# Designing a minibinder against the molybdopterin synthase sulfur carrier subunit

The target is the molybdopterin synthase sulfur carrier subunit from Chloroflexota.

Target sequence: MKLNIRLFAAIKARAETSQLSIEISEPATVSDLLDELFRQYPTIQPFVQTVLVAVNQEYVNRSQLINPGDEIALFPPVSGG

Starting binder sequence: SKEDYLYFQRLNYLIQAATLMAMAGLKVELILPDGSIKKIDKKDLKKYFGDEEEVEIAKKVFKSKSFQQFVKDKAKELGIEVKISQ

This is the structural model for those sequences.
């Protein structure tokens, strides 16, 4: 399945784009997606451990299954400093 | 020690996630293991997330029950209770 991934905040800034596309084999979890995404786009690899994922505007854990047509968004945590 | 470093990293991550809930409009307090209370101050979502559409998507995601439960679960790993209200 082919997915568009929307990037937010510091991830968007690091990638220098608001969207990425990726193709993955079904069935796939969010974890499977992240593994392939950060492999193909190493500039955003520093976010792999902390990234928050939403599917269809709902926060999901990394074991969640992804379906064709799902809207995927990646958010970094906020620096609390 | 490695255990202290990991605890501190997880605590920082928890505070960052709780801040996202506060920025989305929830009132968030952490009850620390020593009984002290930390109120989570919100930051300006527009300055952090950019345009209005991005702000509205972020608000919906970080106000969601699934995100609230995620934050509570992470806090429980550290012995921290999370109080959330509107």
């Amino acid at each position: 399945m082919k997915l568009n991934i929307r990037l937010f905040a510091a991830i968007k800034a690091r990638a220098e784009t608001s969207q990425l596309s990726i193709e993955i084999s079904e069935p796939a979890t969010v974890s499977d997606l992240l593994d392939e995404l950060f492999r193909q786009y190493p500039t955003i690899q520093p976010f792999v451990q902390t990234v928050l994922v939403a599917v269809n505007q709902e926060y999901v854990n990394r074991s969640q299954l992804i379906n064709p047509g799902d809207e995927i968004a990646l958010f970094p945590p906020v620096s609390g400093g | 020690s490695k255990e202290d470093y990991l605890y501190f990293q997880r605590l920082n991550y928890l505070i960052q996630a709780a801040t996202l809930m506060a920025m989305a409009g929830l009132k968030v307090e952490l009850i620390l293991p020593d009984g002290s209370i930390k109120k989570i101050d919100k930051k300006d979502l527009k300055k952090y997330f950019g345009d209005e559409e991005e702000v509205e998507i972020a608000k919906k995601v970080f106000k969601s029950k699934s995100f609230q439960q995620f934050v509570k679960d992470k806090a429980k790993e550290l012995g921290i209770e999370v109080k959330i209200s509107q």

All structures and outcomes here are computed from models of the interface, and none is measured.

## Binder helix 3 and the loop that follows

Q: What happens when binder helix 3 takes both Glu53Asp and Val61Asn?

A: The design is predicted to bind much more weakly than the starting sequence, which remains the parent sequence. In the parent, Glu53 forms a salt bridge with target Arg6, and Val61 sits among target Ala54, Gln57, Tyr59 and Phe75. The variant cannot be placed reliably on the target. A polar amide may suit that largely nonpolar site poorly, but the two replacements cannot be judged separately.

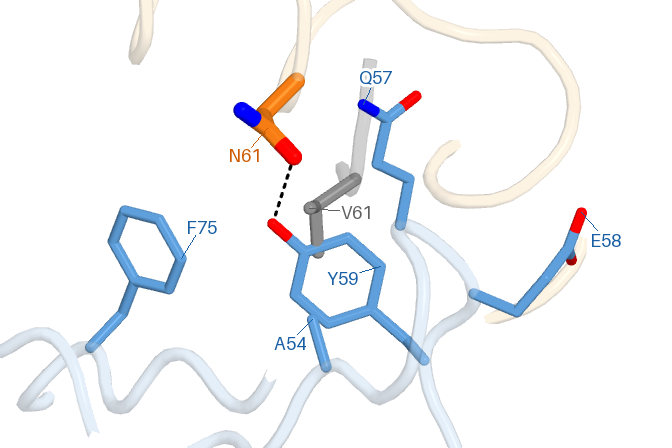
Val61Asn is shown with the old side chain in gray, the new one in orange, and target Ala54, Gln57, Glu58, Tyr59 and Phe75 in blue. Dashes in these pictures mark polar contacts in a single prediction; the discussion ignores those that don't recur across predictions.

Q: How does Glu54Asp, a shorter acid in the same helix, fare?

A: Predicted binding is about the same, and the parent sequence is kept. Like glutamate, aspartate lies against target Phe8 and pairs with target Lys12. It adds a salt bridge to target Arg6, against which binder Glu53 and Ile57 now also rest, while binder Ser66 loses its packing against target Tyr59. An extra salt bridge need not bring a net gain.

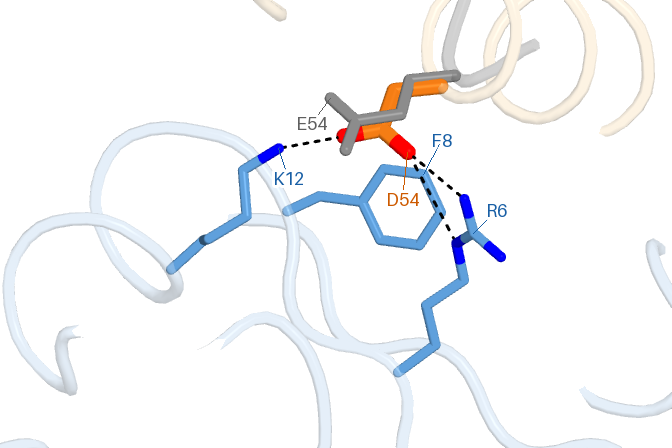
Glu54Asp is shown with target Arg6, Phe8 and Lys12.

Q: What does Ala58Asn, a turn further along helix 3, do?

A: It is computed to be strongly unfavorable and is dropped. Ala58 only grazes target Phe75, yet with asparagine there is no trustworthy model of the complex. The position may offer too little room for a larger side chain, or no hydrogen-bond partners for an amide.

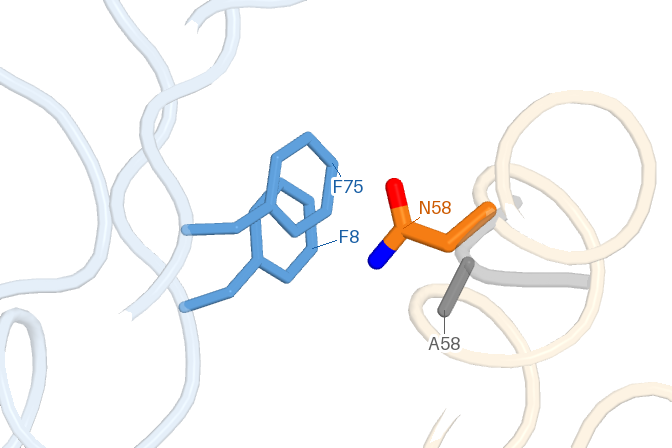
Ala58Asn is shown near target Phe8 and Phe75.

Q: What is the effect of Ser64Ala, in the binder loop after helix 3?

A: The replacement is expected neither to help nor to hurt, so Ser64 stays. Serine makes only glancing contact with target Glu58 and Tyr59, and alanine still brushes Glu58. The hydroxyl appears to contribute little.

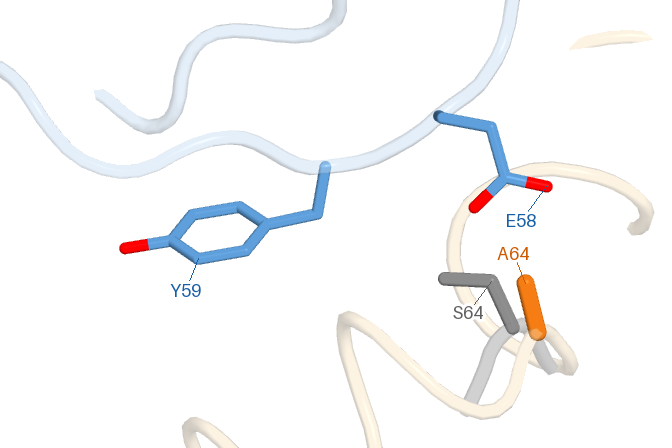
Ser64Ala is shown beside target Glu58 and Tyr59.

## The target's tail and aromatic side chains

Q: How does the binder respond to Tyr13Arg in helix 1 together with Lys43Phe in a loop?

A: It becomes a poorer predicted binder, and neither replacement is kept. Tyr13 lies against target Thr50 and Pro77 and hydrogen-bonds to the Thr50 backbone. Lys43 hydrogen-bonds to the backbone of Ser79, in the target's C-terminal tail. Neither new side chain holds a lasting contact, so either loss could be responsible.

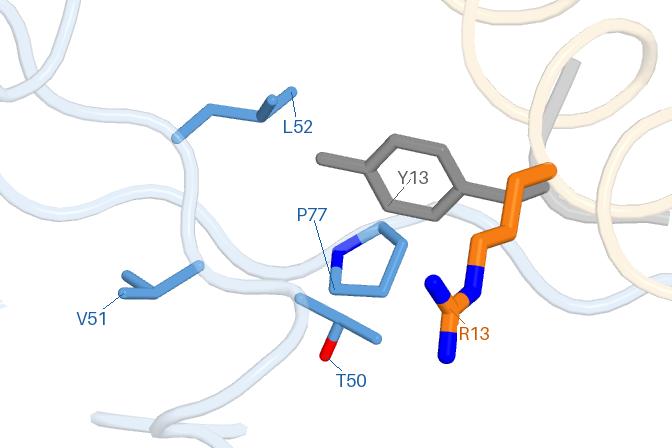
Tyr13Arg is shown with target Thr50, Val51, Leu52 and Pro77.

Q: What follows from Ile57Val in binder helix 3?

A: The change is computed to be roughly neutral, and the parent sequence stands. Both side chains are branched and nonpolar, and both touch the ring of target Phe8. Isoleucine's extra carbon seems dispensable here.

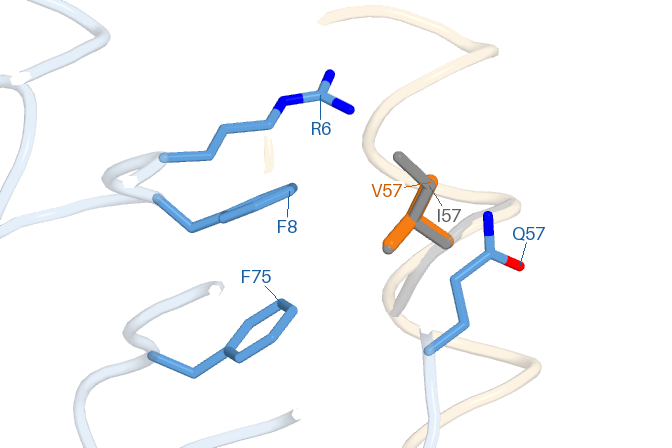
Ile57Val is shown among target Arg6, Phe8, Gln57 and Phe75.

Q: What about Lys43Asn in the binder loop, combined with Phe70Tyr in helix 4?

A: The pair is expected to hurt and is set aside. Asn43, shorter than lysine, gives up the hydrogen bond to target Ser79. Tyr70 keeps phenylalanine's contacts with target Leu52 and Tyr59, although binder Phe62 parts from Leu52. The lost bond is a plausible cause, but the added hydroxyl may also carry a cost.

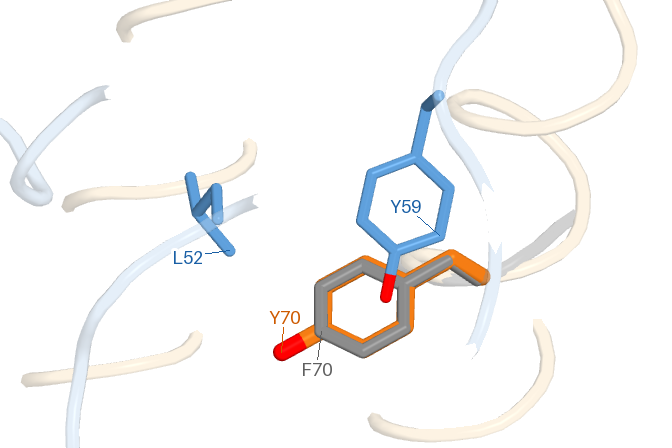
Phe70Tyr is shown with target Leu52 and Tyr59.

Q: How does a design with Met23Phe in helix 1 and Glu54Val in helix 3 compare?

A: It is a far poorer predicted binder, and the parent sequence is retained. Met23 touches target Val78, whereas Phe23 finds no stable partner. Val54 still meets target Phe8 but has no charge to pair with target Lys12. Binder Glu53 also loses its salt bridge to target Arg6, and binder Phe49 and Ile57 separate from target Ala9 and Phe8, respectively. Losing both charge pairs may matter, though the share of each replacement is unknown.

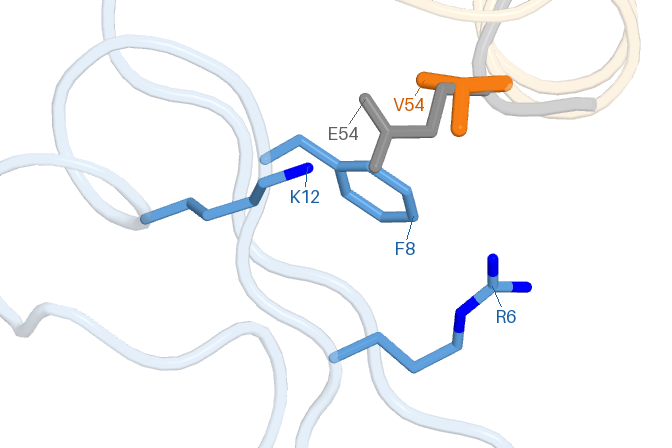
Glu54Val is shown with target Arg6, Phe8 and Lys12.

Q: What do Ser66Met and Phe67Arg, neighbors in binder helix 4, do together?

A: They are computed to be highly unfavorable, and both are discarded. Ser66 nestles against target Glu58 and Tyr59, hydrogen-bonding to the former and to the backbone of the latter. Phe67 covers target Leu52 and Tyr59. The variant's placement is too uncertain to show new contacts, but methionine lacks serine's hydroxyl and arginine brings charge to a nonpolar patch. Either could disrupt the fit.

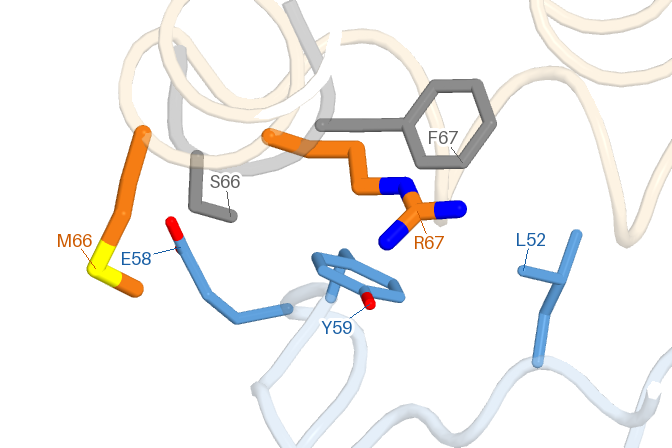
Phe67Arg and Ser66Met are shown with target Leu52, Glu58 and Tyr59, with the variant laid onto the parent's pose.

Q: What comes of Leu20Asn in binder helix 1?

A: This design is predicted to bind more weakly, so Leu20 stays. Leucine rests against target Val78. Asparagine keeps that contact, reaches target Pro77 and hydrogen-bonds to the Val78 backbone, while binder Phe62 loses touch with target Leu52. The contacts alone do not explain the outcome. Stripping water from the amide may cost more than the new bond returns.

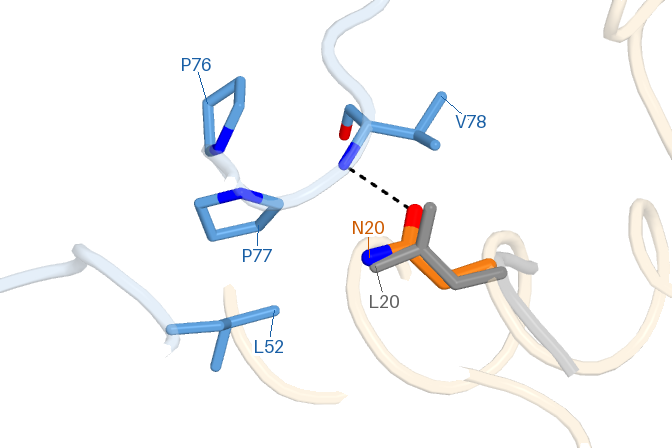
Leu20Asn is shown with target Leu52, Pro76, Pro77 and Val78.

Q: And Gln16Phe, one turn earlier in that helix?

A: It is expected to hurt and is not adopted. Gln16 lies along target Pro77, Val78 and Ser79, and phenylalanine keeps only the first two. Binder Leu20 and Met23 also lose target Val78, and binder Tyr13 no longer packs against target Thr50. This pattern suggests that the rigid ring props helix 1 away from the target.

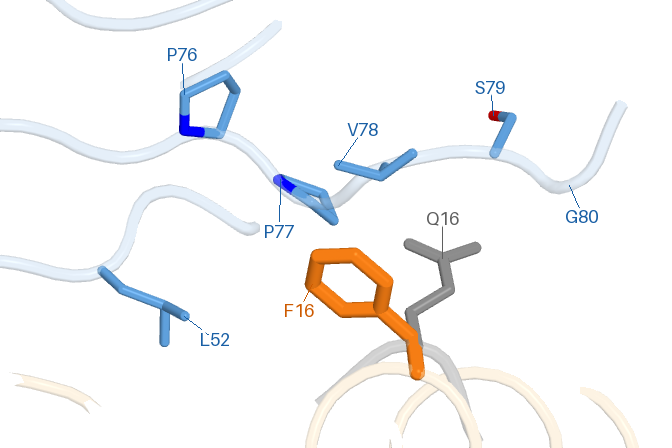
Gln16Phe is shown with target Leu52 and the tail from Pro76 to Gly80.

## Around target Phe75

Q: How does Val61Leu in binder helix 3 turn out?

A: The design is predicted to bind far more weakly, and valine is retained. Leucine preserves the contacts with target Ala54, Tyr59 and Phe75 but trades target Gln57 for Glu58. Binder Lys60 loses both its hydrogen bond and its packing with Gln57, and binder Phe62 leaves target Leu52. Since leucine and valine are both nonpolar, this site probably selects for size and shape.

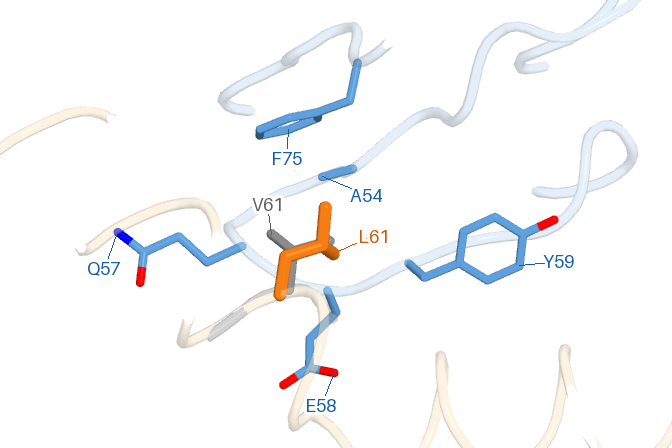
Val61Leu is shown among target Ala54, Gln57, Glu58, Tyr59 and Phe75.

Q: What happens when Phe49Ile in binder helix 2 accompanies Phe70Tyr?

A: The combination is computed to be unfavorable and is left behind. Phe49 spans target Phe8, Ala9 and Phe75, while isoleucine merely skims Ala9. Tyr70 again holds target Leu52 and Tyr59. Binder Tyr48 gains a hydrogen bond to the target Pro76 backbone, and binder Ala58 meets Phe75. However, binder Tyr13 loses its bond to target Thr50 and its contact with target Pro77, and binder Glu53 loses its salt bridge. The missing ring may drive this rearrangement, but its effect is not isolated.

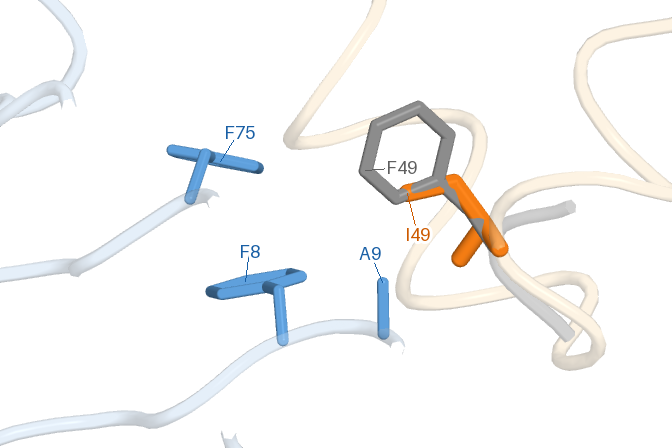
Phe49Ile is shown with target Phe8, Ala9 and Phe75.

Q: What if Phe49Ile is paired instead with Glu54Phe in helix 3?

A: The result is a poorer predicted binder, leaving the parent sequence unchanged. Ile49 has no persistent contact, and Phe54 touches target Phe8 without the salt bridge to Lys12. Binder Gln16 and Lys60 lose their packing against target Ser79 and Gln57, respectively. Both Ile49 designs are consistent with a preference for an aromatic ring, although each carries a second replacement.

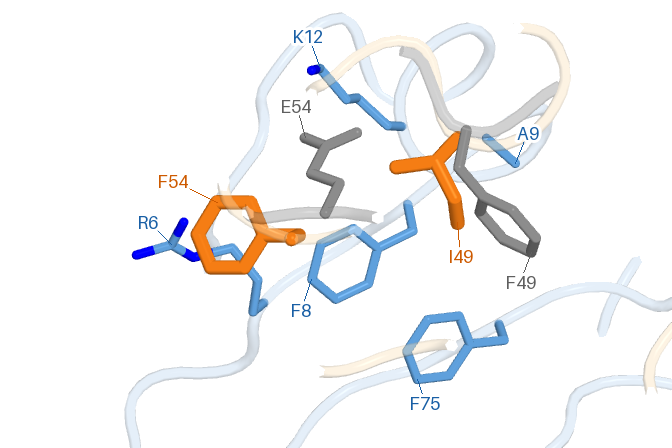
Glu54Phe and Phe49Ile are shown with target Arg6, Phe8, Ala9, Lys12 and Phe75.

## The target's tail, basic patch and Leu52

Q: How does Gln16Gly in binder helix 1 fare alongside Glu54Asp in helix 3?

A: The design is predicted to bind more tightly and becomes the parent sequence, carrying both replacements. Where glutamine lies along the target's tail, glycine only brushes Val78, Ser79 and Gly80. Binder Ile15 now reaches target Gly80, while binder Met23 leaves Val78. Asp54 again touches target Phe8 and bridges Arg6 and Lys12, with binder Glu53 and Ile57 settling against Arg6. Because Glu54Asp alone is about neutral, the gain probably comes from glycine or from the combination. Removing the side chain may give the tail room to approach.

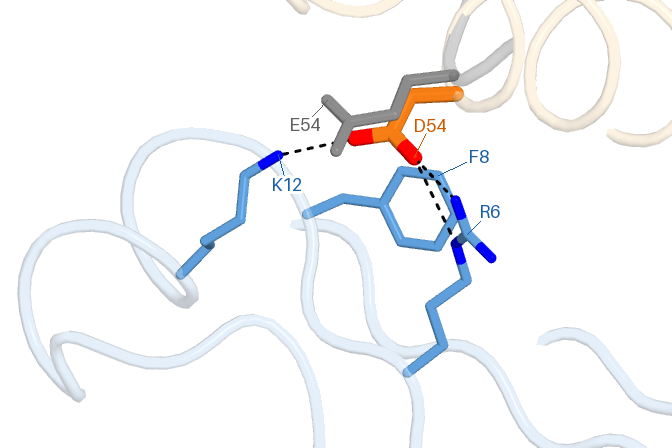
Glu54Asp is shown beside target Arg6, Phe8 and Lys12.

Q: On this new parent sequence, what does Ala17Thr in helix 1 do?

A: It is expected to help and is carried forward. Ala17 has no consistent contact, whereas threonine reaches target Leu52. Binder Gly16 also forms a backbone-to-backbone hydrogen bond with target Val78. These gains seem to outweigh the contacts lost between binder Ile15 and target Gly80, and between binder Phe62 and target Leu52.

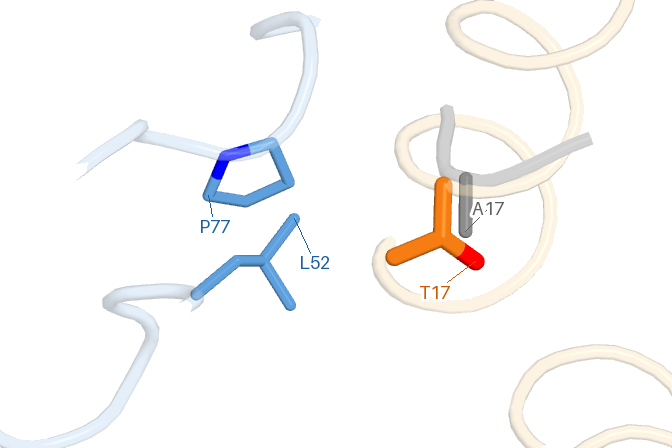
Ala17Thr is shown with target Leu52 and Pro77.

Q: What is the effect of Phe70Asn in binder helix 4?

A: It is computed to be unfavorable, so Phe70 remains. Asparagine still touches target Tyr59 and hydrogen-bonds to it, but no longer reaches target Leu52. The backbone bond between binder Gly16 and target Val78 also disappears. The new polar contact apparently cannot make up for these losses.

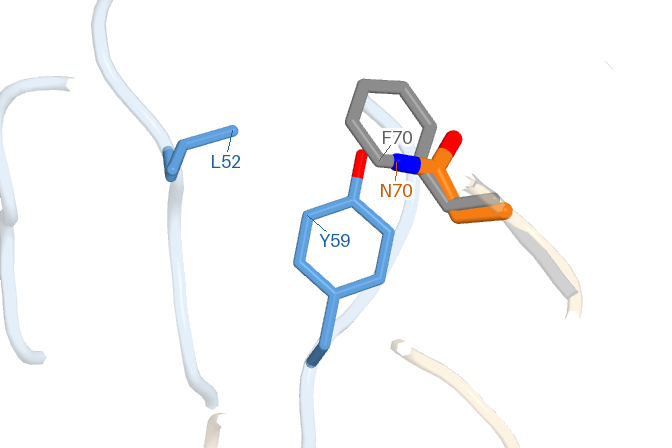
Phe70Asn is shown beside target Leu52 and Tyr59.

## The whole interface

The best design overall carries Gln16Gly, Ala17Thr and Glu54Asp. It is a better predicted binder than the starting sequence, and its interface is modelled with confidence.

Final binder sequence: SKEDYLYFQRLNYLIGTATLMAMAGLKVELILPDGSIKKIDKKDLKKYFGDEEDVEIAKKVFKSKSFQQFVKDKAKELGIEVKISQ

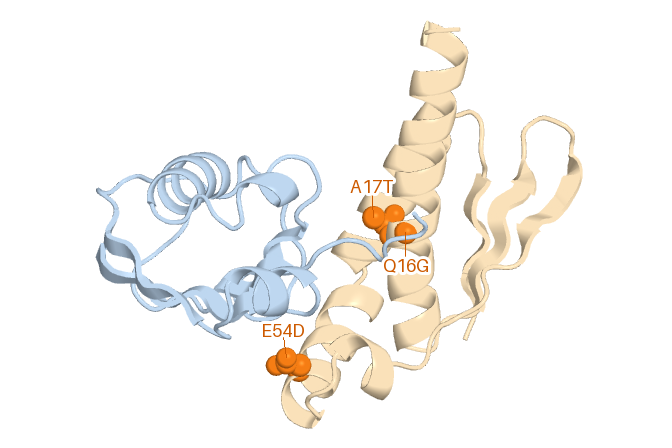
The final complex is shown with the target in pale blue, the binder in pale orange and the side chains that differ from the start as orange spheres.

The predictions favor a closely fitted nonpolar center. Binder Val61 sits among target Ala54, Tyr59 and Phe75, with a small alanine nearby at binder position 58. Leucine at 61 and asparagine at 58 each carry a large predicted cost. Phenylalanine appears to suit binder position 49, against target Phe8 and Phe75, and positions 67 and 70, against target Leu52 and Tyr59, though the evidence for 49 and 67 comes from paired replacements.

Along binder helix 1, the models prefer glycine at 16 beside the target's tail, threonine at 17 and leucine at 20. They disfavor a bulky ring at 16, and asparagine at either 20 or 70, even though it adds a hydrogen bond.

Among the polar contacts, the predictions favor acids at binder positions 53 and 54, facing target Arg6 and Lys12, and support keeping binder Tyr13, Lys43 and Ser66, again on evidence from paired replacements. Binder positions 57 and 64 tolerate the slightly smaller side chains tried.